An aspartate on a loop of the target sits between an arginine and a lysine of the starting antibody, forming a salt bridge with each. The target is a helix-turn-helix type 11 domain-containing protein from Flavobacteriales, and the binder is an antibody Fv. However plausible they look, all structures and binding effects here are computed, not measured.

Target sequence: MKTTSYLAHESVKPHKERVHTKIIRGLRKIKKGTFEDIANACGLKDQQVWKRLSELKRQDKIIEDGIRICDDSGRPRTIWKIID

Starting design: VH: QVQLQESGPGLVKPSETLSLTCTVSGGSISSIYSRLGWIRQPPGKGLEWIGSIYYSGNTYYNPSLKSRVTISVDTSKNQFSLKMNSMTAADTAVYYCARRDRAPPDDDSDIEKILGKYWGQGTLVTVSS VL: QSALTQPPSVSGAPGQRVAISCTGSSAIDAKNFIVHWYQQLPRTAPKLLIYGNNNRPSGVPDRFSGSQSGTSASLVITGLQPEDEADYFCQSFDDKRDRKVFGTGTKVTVL

Predicted starting complex, target first:
Amino acid sequence: MKTTSYLAHESVKPHKERVHTKIIRGLRKIKKGTFEDIANACGLKDQQVWKRLSELKRQDKIIEDGIRICDDSGRPRTIWKIID
Amino acid sequence: QVQLQESGPGLVKPSETLSLTCTVSGGSISSIYSRLGWIRQPPGKGLEWIGSIYYSGNTYYNPSLKSRVTISVDTSKNQFSLKMNSMTAADTAVYYCARRDRAPPDDDSDIEKILGKYWGQGTLVTVSS
Amino acid sequence: QSALTQPPSVSGAPGQRVAISCTGSSAIDAKNFIVHWYQQLPRTAPKLLIYGNNNRPSGVPDRFSGSQSGTSASLVITGLQPEDEADYFCQSFDDKRDRKVFGTGTKVTVL
């Protein structure tokens, strides 16, 4: 029971940390962007990026840097950037 | 500078699959701020959005067409494609590929700034026996 | 039932002002109503004239202008020229159905 839960947690960590690393690299390249900009810079699906942005913000690695209205949907989009 | 050109068959039989390719020149489709798409226009009628794709593979489809549409990108050929299954006479239209380029976010605008919107010349696809 | 309704046609003499309305149905979310305008010359692809309600892309004459209020938008052409004779489409986003939508189209005739 406990060993199985521990092994499942360990196997998820390497994948999650790889996605976080890709996001940081992508944000460094573009300086700032929406979740769609980040996904495109990283070669990731939108859904893979959104949940990870919340985690990176909680870890104090990225911050919100304003809002922009999306030209396609008219919805507000958070602009993200790295905390250096 | 950026130019788009559709290619593919002009005639498709009912129930068969349409396959179109858009070739982009004068700029890479691997651009972060570019959105690629397909729009069609039945003869003498209005425009209908089919779907969009970023080069990363993220796709967005018109829900009325989603069950039979696939849009894909081939970065090595600087091309993106449309496949539409189960064609009927109602699908006869001019098919356009399109690209929207926007600026990176800045502090000075309320809405994302469109730098350019590019359309292919369009290709007529007729669905007939 | 179209999500964006435009008058079928408008006309004006050279030098006059014409306006084209684009009215959203109940399917359009007024909070997110952003309108783009396209010009389509005969047998050609559409061309972007106005984006984000009132912004002109580079190369579009300043006699074209746009505005928006609620679920209604307007494209205005001042100083009407013979080359402005074309079809004009508005475009927005249907938030309820998660899709881009184009207006019914307006033919502008220069008399």

Numbering runs sequentially along each chain, not by an antibody scheme. Binder residues are marked heavy or light; all others belong to the target. The starting design is the first lead.

## Candidate 1

Glutamate goes in place of heavy Asp106, which holds Arg68 through a salt bridge and a backbone hydrogen bond, and isoleucine in place of light Phe93, which rests against Ser73. The predicted outcome is a less stable complex.

Light Ile93 touches Asp72 and Ser73, but heavy Glu106 finds no lasting partner. Keeping a charge is apparently not enough to keep a salt bridge.

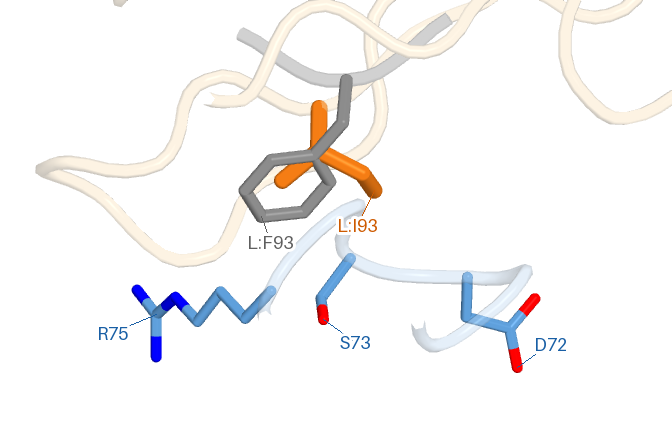
Isoleucine (orange) in place of light Phe93 (gray), with target Asp72, Ser73 and Arg75 (blue). Each close-up shows one of several predicted models, with close polar atoms joined by dashes; the text follows the consensus of the predictions, so the two can differ.

## Candidate 2

Threonine goes in place of heavy Arg35, which pairs with the loop aspartate, Asp72, and glutamine in place of heavy Tyr55, which lies against Asn40 and hydrogen-bonds to its backbone. This entry is a large computed regression from the current lead.

Heavy Thr35 hardly reaches Asp72, and heavy Gln55 touches Asn40 without the hydrogen bond. Either loss could be responsible.

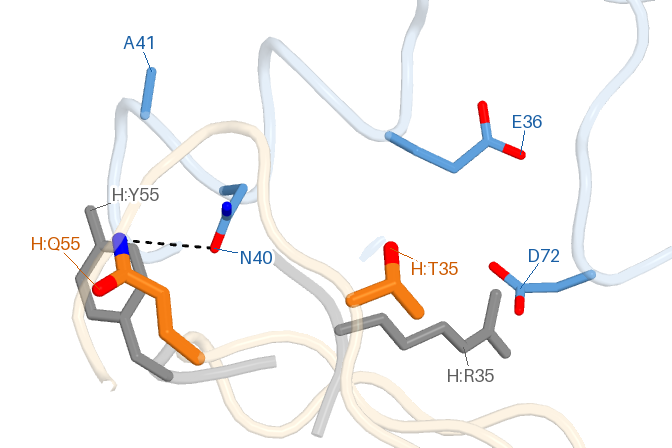
Glutamine in place of heavy Tyr55 and threonine in place of heavy Arg35, with Glu36, Asn40 and Asp72.

## Candidate 3

Glutamine in place of heavy Tyr55, beside Asn40, returns with serine in place of heavy Arg102, the salt-bridge partner of Asp37. In the prediction, this variant looks like a much worse binder than the current lead.

Its placement is too uncertain to read contacts from, though serine is probably too short to reach Asp37.

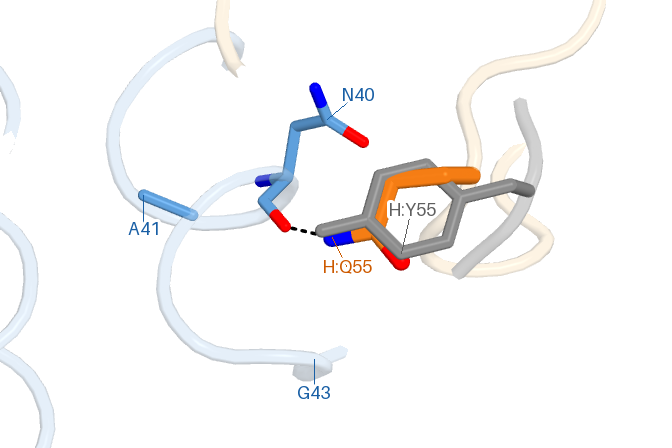
Glutamine in place of heavy Tyr55, with Asn40, Ala41 and Gly43.

## Candidate 4

Two neighbours of Asp37 change: phenylalanine in place of heavy Tyr33, which leans on it, and tyrosine in place of heavy Arg102, which pairs with its charge. Together they are predicted to stabilize the complex, and this becomes the current lead.

Heavy Phe33 touches Ile30 as well as Asp37, and heavy Tyr102 hydrogen-bonds to Asp37. Heavy Ser52 also gains a hydrogen bond to Asp72. A ring without a hydroxyl plausibly suits the nonpolar Ile30 while the new tyrosine satisfies the carboxylate, but neither mutation is tested alone.

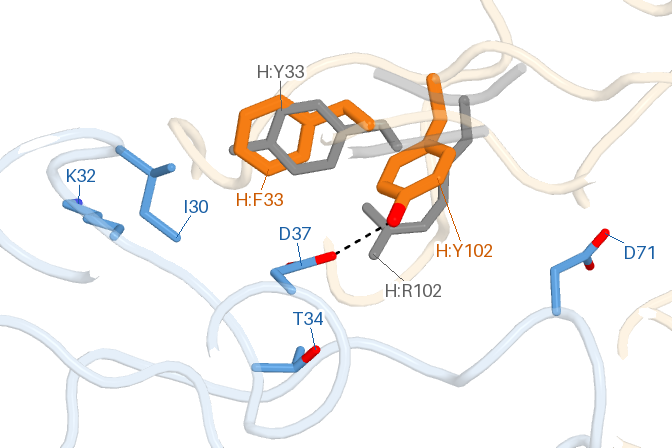
Phenylalanine in place of heavy Tyr33 and tyrosine in place of heavy Arg102, with Ile30 and Asp37.

## Candidate 5

Tyrosine goes in place of heavy Asn58, which hydrogen-bonds to the backbone of Leu44 and Asp46, and lysine in place of light Arg99, which grazes Asp72 and Ser73. The entry shows no real change in predicted binding, so the current lead stays.

Heavy Tyr58 rests against Phe35 and Gln47, while light Lys99 makes no stable contact. New packing may offset the lost hydrogen bonds.

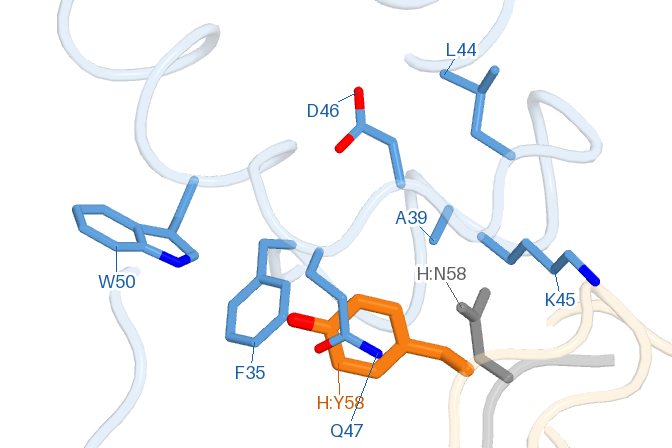
Tyrosine in place of heavy Asn58, with Phe35, Leu44, Asp46 and Gln47.

## Candidate 6

Threonine goes in place of heavy Tyr102, the hydrogen-bond partner of Asp37, and tyrosine in place of heavy Ser109, which skims Ile67 and Arg68. The modelled variant looks like a far weaker binder than the current lead.

No reliable arrangement of the complex emerges. Threonine may fall short of Asp37, or the added ring may disturb the long CDR-H3 loop.

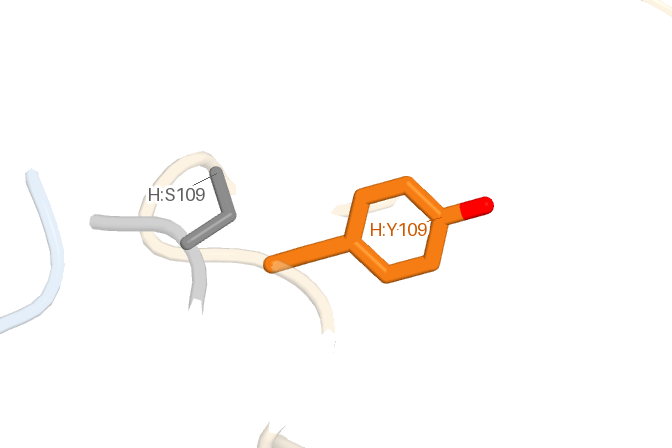
Tyrosine in place of heavy Ser109, with no target residue near enough to draw.

## Candidate 7

Arginine goes in place of heavy Gly57, which brushes Lys45, and tryptophan in place of light Phe93, which now lies along the loop from Asp71 to Gly74. The computed outcome is a strongly destabilized complex.

Heavy Arg57 finds no steady partner, and light Trp93 keeps the loop contacts except Asp71. A positive charge near Lys45 may be unwelcome, or the larger ring may fit less well.

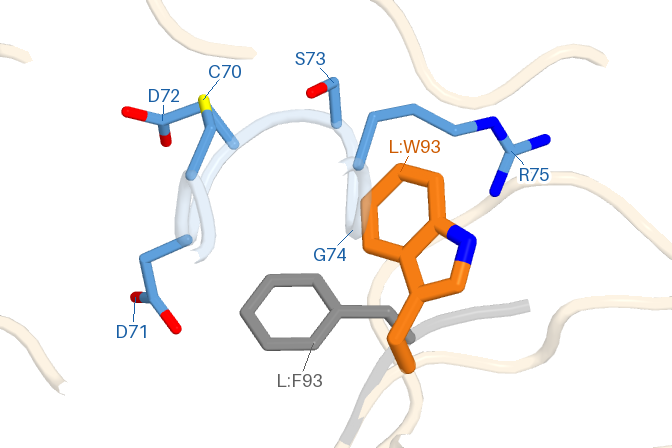
Tryptophan in place of light Phe93, with the target stretch from Cys70 to Arg75.

## Candidate 8

Tryptophan goes in place of heavy Ala103, which just reaches Arg68, and tyrosine in place of heavy Pro105, which nestles against Lys32, Gly33 and Ile79. This entry is a predicted step back from the current lead.

Heavy Trp103 makes no lasting contact, and heavy Tyr105 keeps only Lys32 and Ile79. The extra bulk seems to buy little, and losing proline may loosen the loop.

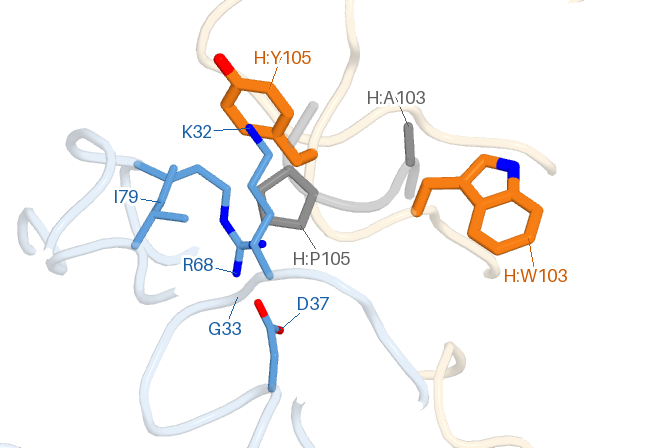
Tyrosine in place of heavy Pro105 and tryptophan in place of heavy Ala103, with Lys32, Arg68 and Ile79.

## Candidate 9

Histidine goes in place of heavy Tyr102, bonded to Asp37, and tyrosine in place of heavy Ala103, at the edge of Arg68. This variant is expected to bind far less well than the current lead.

Its position on the target is unresolved, so contacts cannot explain the result.

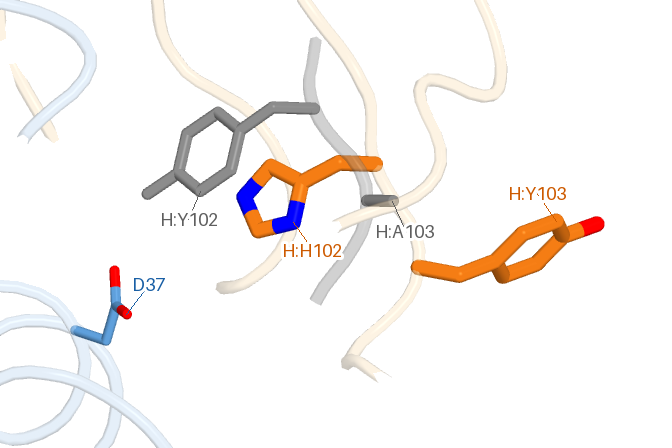
Histidine in place of heavy Tyr102 and tyrosine in place of heavy Ala103, with Asp37.

## Candidate 10

Tyrosine goes in place of heavy Arg35, salt-bridged to Asp72, and lysine in place of heavy Ile114, in marginal contact with Asp71. The predicted outcome is a far less stable complex.

The modelled geometry is unreliable, but the result suggests that a lysine added elsewhere does not make up for this arginine.

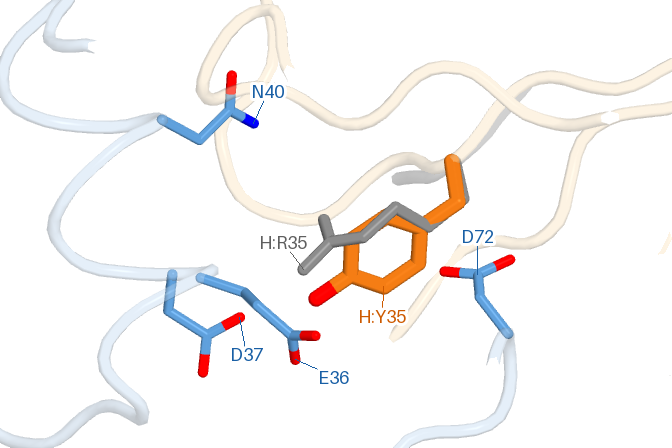
Tyrosine in place of heavy Arg35, overlaid on the earlier design's pose, with Glu36, Asp37 and Asp72.

## Candidate 11

Threonine goes in place of heavy Tyr54, which covers Glu36 and Asn40, and glutamate in place of light Asp98, which forms a salt bridge with Arg75. The entry is a predicted improvement on the current lead, and both mutations are carried forward.

Heavy Thr54 keeps only Asn40, while light Glu98 lies against Ser73 and Arg75 without the salt bridge. These contacts do not readily explain the gain, though a smaller side chain may ease crowding against the target's helix.

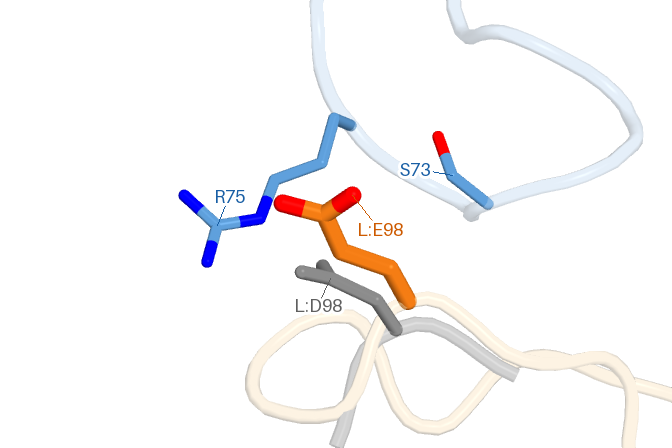
Glutamate in place of light Asp98, with Ser73 and Arg75.

## Candidate 12

Glycine goes in place of heavy Ser56, which hydrogen-bonds to Asn40 through both backbone and side chain, and tyrosine in place of light Asn32, which skims Ile69, Gly74 and Pro76. As modelled, the variant looks like neither a better nor a worse binder, and the current lead stays.

Heavy Gly56 retains only the backbone bond, while light Tyr32 settles against Ile69 and Pro76. A loss and a gain may be cancelling.

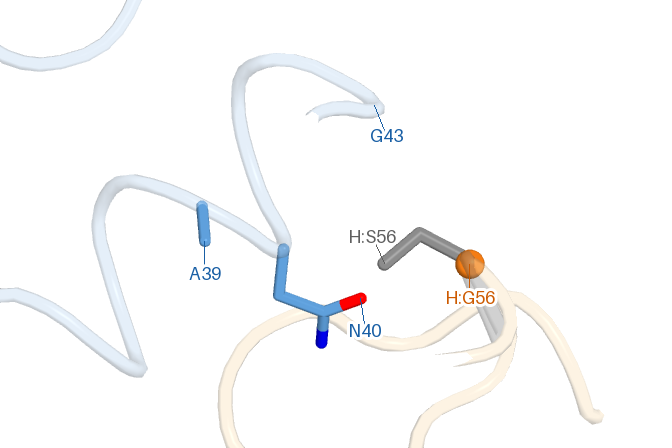
Glycine in place of heavy Ser56, with Ala39, Asn40 and Gly43.

## Candidate 13

Glycine goes in place of heavy Tyr102, the partner of Asp37, and tyrosine in place of light Asp95, which touches Gly74 and bonds through its backbone to Arg75. The pair is computed to destabilize the complex severely.

Light Tyr95 keeps the bond to Arg75, but heavy Gly102 has no steady contact. Losing the hold on Asp37 seems the likelier cause.

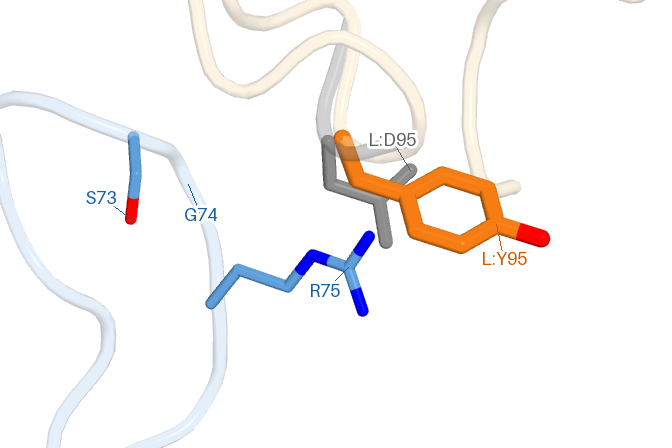
Tyrosine in place of light Asp95, with Ser73, Gly74 and Arg75.

## Candidate 14

Leucine goes in place of heavy Arg35, now salt-bridged to Glu36, Asp37 and Asp72, and glutamate in place of light Asp94, which grazes Ser73. This entry is a steep predicted regression from the current lead.

Heavy Leu35 scarcely reaches Asp72, and light Glu94 holds nothing. Leucine cannot balance three acidic side chains, which probably accounts for much of the loss.

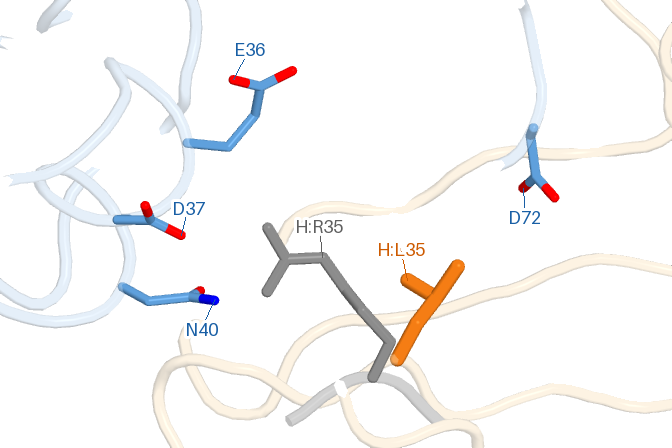
Leucine in place of heavy Arg35, with Glu36, Asp37 and Asp72.

## Candidate 15

Tyrosine in place of light Asn32, loosely beside Ile69, Gly74 and Pro76, returns with serine in place of light Asp95, which contacts Gly74 and Arg75. In the prediction, this variant looks like a better binder than the current lead, and it takes over.

Light Tyr32 again covers Ile69 and Pro76, and light Ser95 hydrogen-bonds to the backbone of Gly74. The ring plausibly suits that nonpolar patch, but it gave no net gain alongside heavy Gly56, so its own share is uncertain.

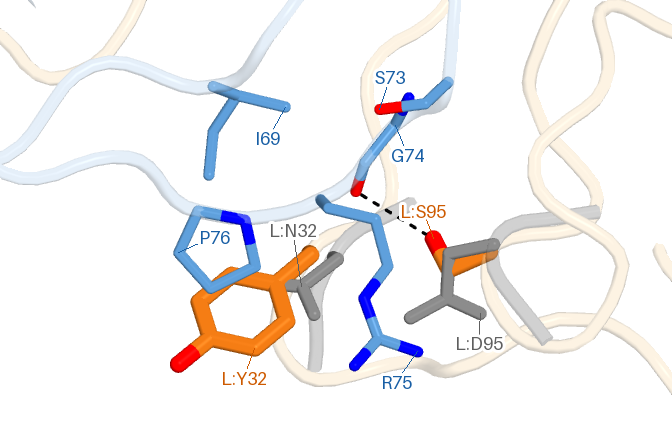
Serine in place of light Asp95 and tyrosine in place of light Asn32, with Ile69, Gly74 and Pro76.

## The resulting design

Candidate 15 is the best overall and is predicted to bind far better than the start. Its mutations give it heavy Phe33, heavy Thr54, heavy Tyr102, light Tyr32, light Ser95 and light Glu98.

Final design: VH: QVQLQESGPGLVKPSETLSLTCTVSGGSISSIFSRLGWIRQPPGKGLEWIGSITYSGNTYYNPSLKSRVTISVDTSKNQFSLKMNSMTAADTAVYYCARRDYAPPDDDSDIEKILGKYWGQGTLVTVSS VL: QSALTQPPSVSGAPGQRVAISCTGSSAIDAKYFIVHWYQQLPRTAPKLLIYGNNNRPSGVPDRFSGSQSGTSASLVITGLQPEDEADYFCQSFDSKRERKVFGTGTKVTVL

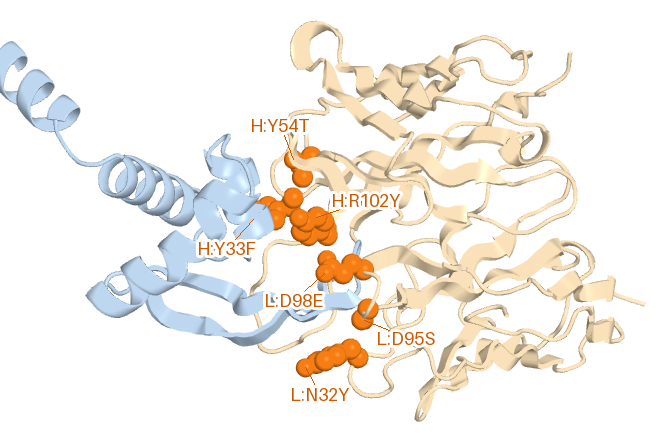
The whole final complex, with the target pale blue, the binder pale orange and side chains that differ from the start as orange spheres.

## What this target wants

Because mutations come in pairs, preferences at single positions are inferences. The predictions favor positive charge facing the acidic centre of the site: heavy Arg35 bridges Glu36 and Asp72, and heavy Arg100 pairs with Asp71 and Asp72. Asp37 appears to need a long hydrogen-bond donor, such as heavy Tyr102.

Around that centre, they favor rings on nonpolar surfaces: heavy Phe33 on Ile30, heavy Pro105 on Ile79, and light Tyr32 on Ile69 and Pro76. Light Phe93 lines the Asp72 loop and heavy Tyr55 flanks Asn40, while small polar residues at heavy 54, heavy 56, heavy 58 and light 95 supply hydrogen bonds.

The predictions most consistently disfavor removing heavy Arg35 or putting a shorter side chain than tyrosine at heavy 102, as every such candidate fares far worse. They also argue against glutamine at heavy 55, replacing light Phe93, and adding bulky rings at heavy 103, heavy 105 or heavy 109.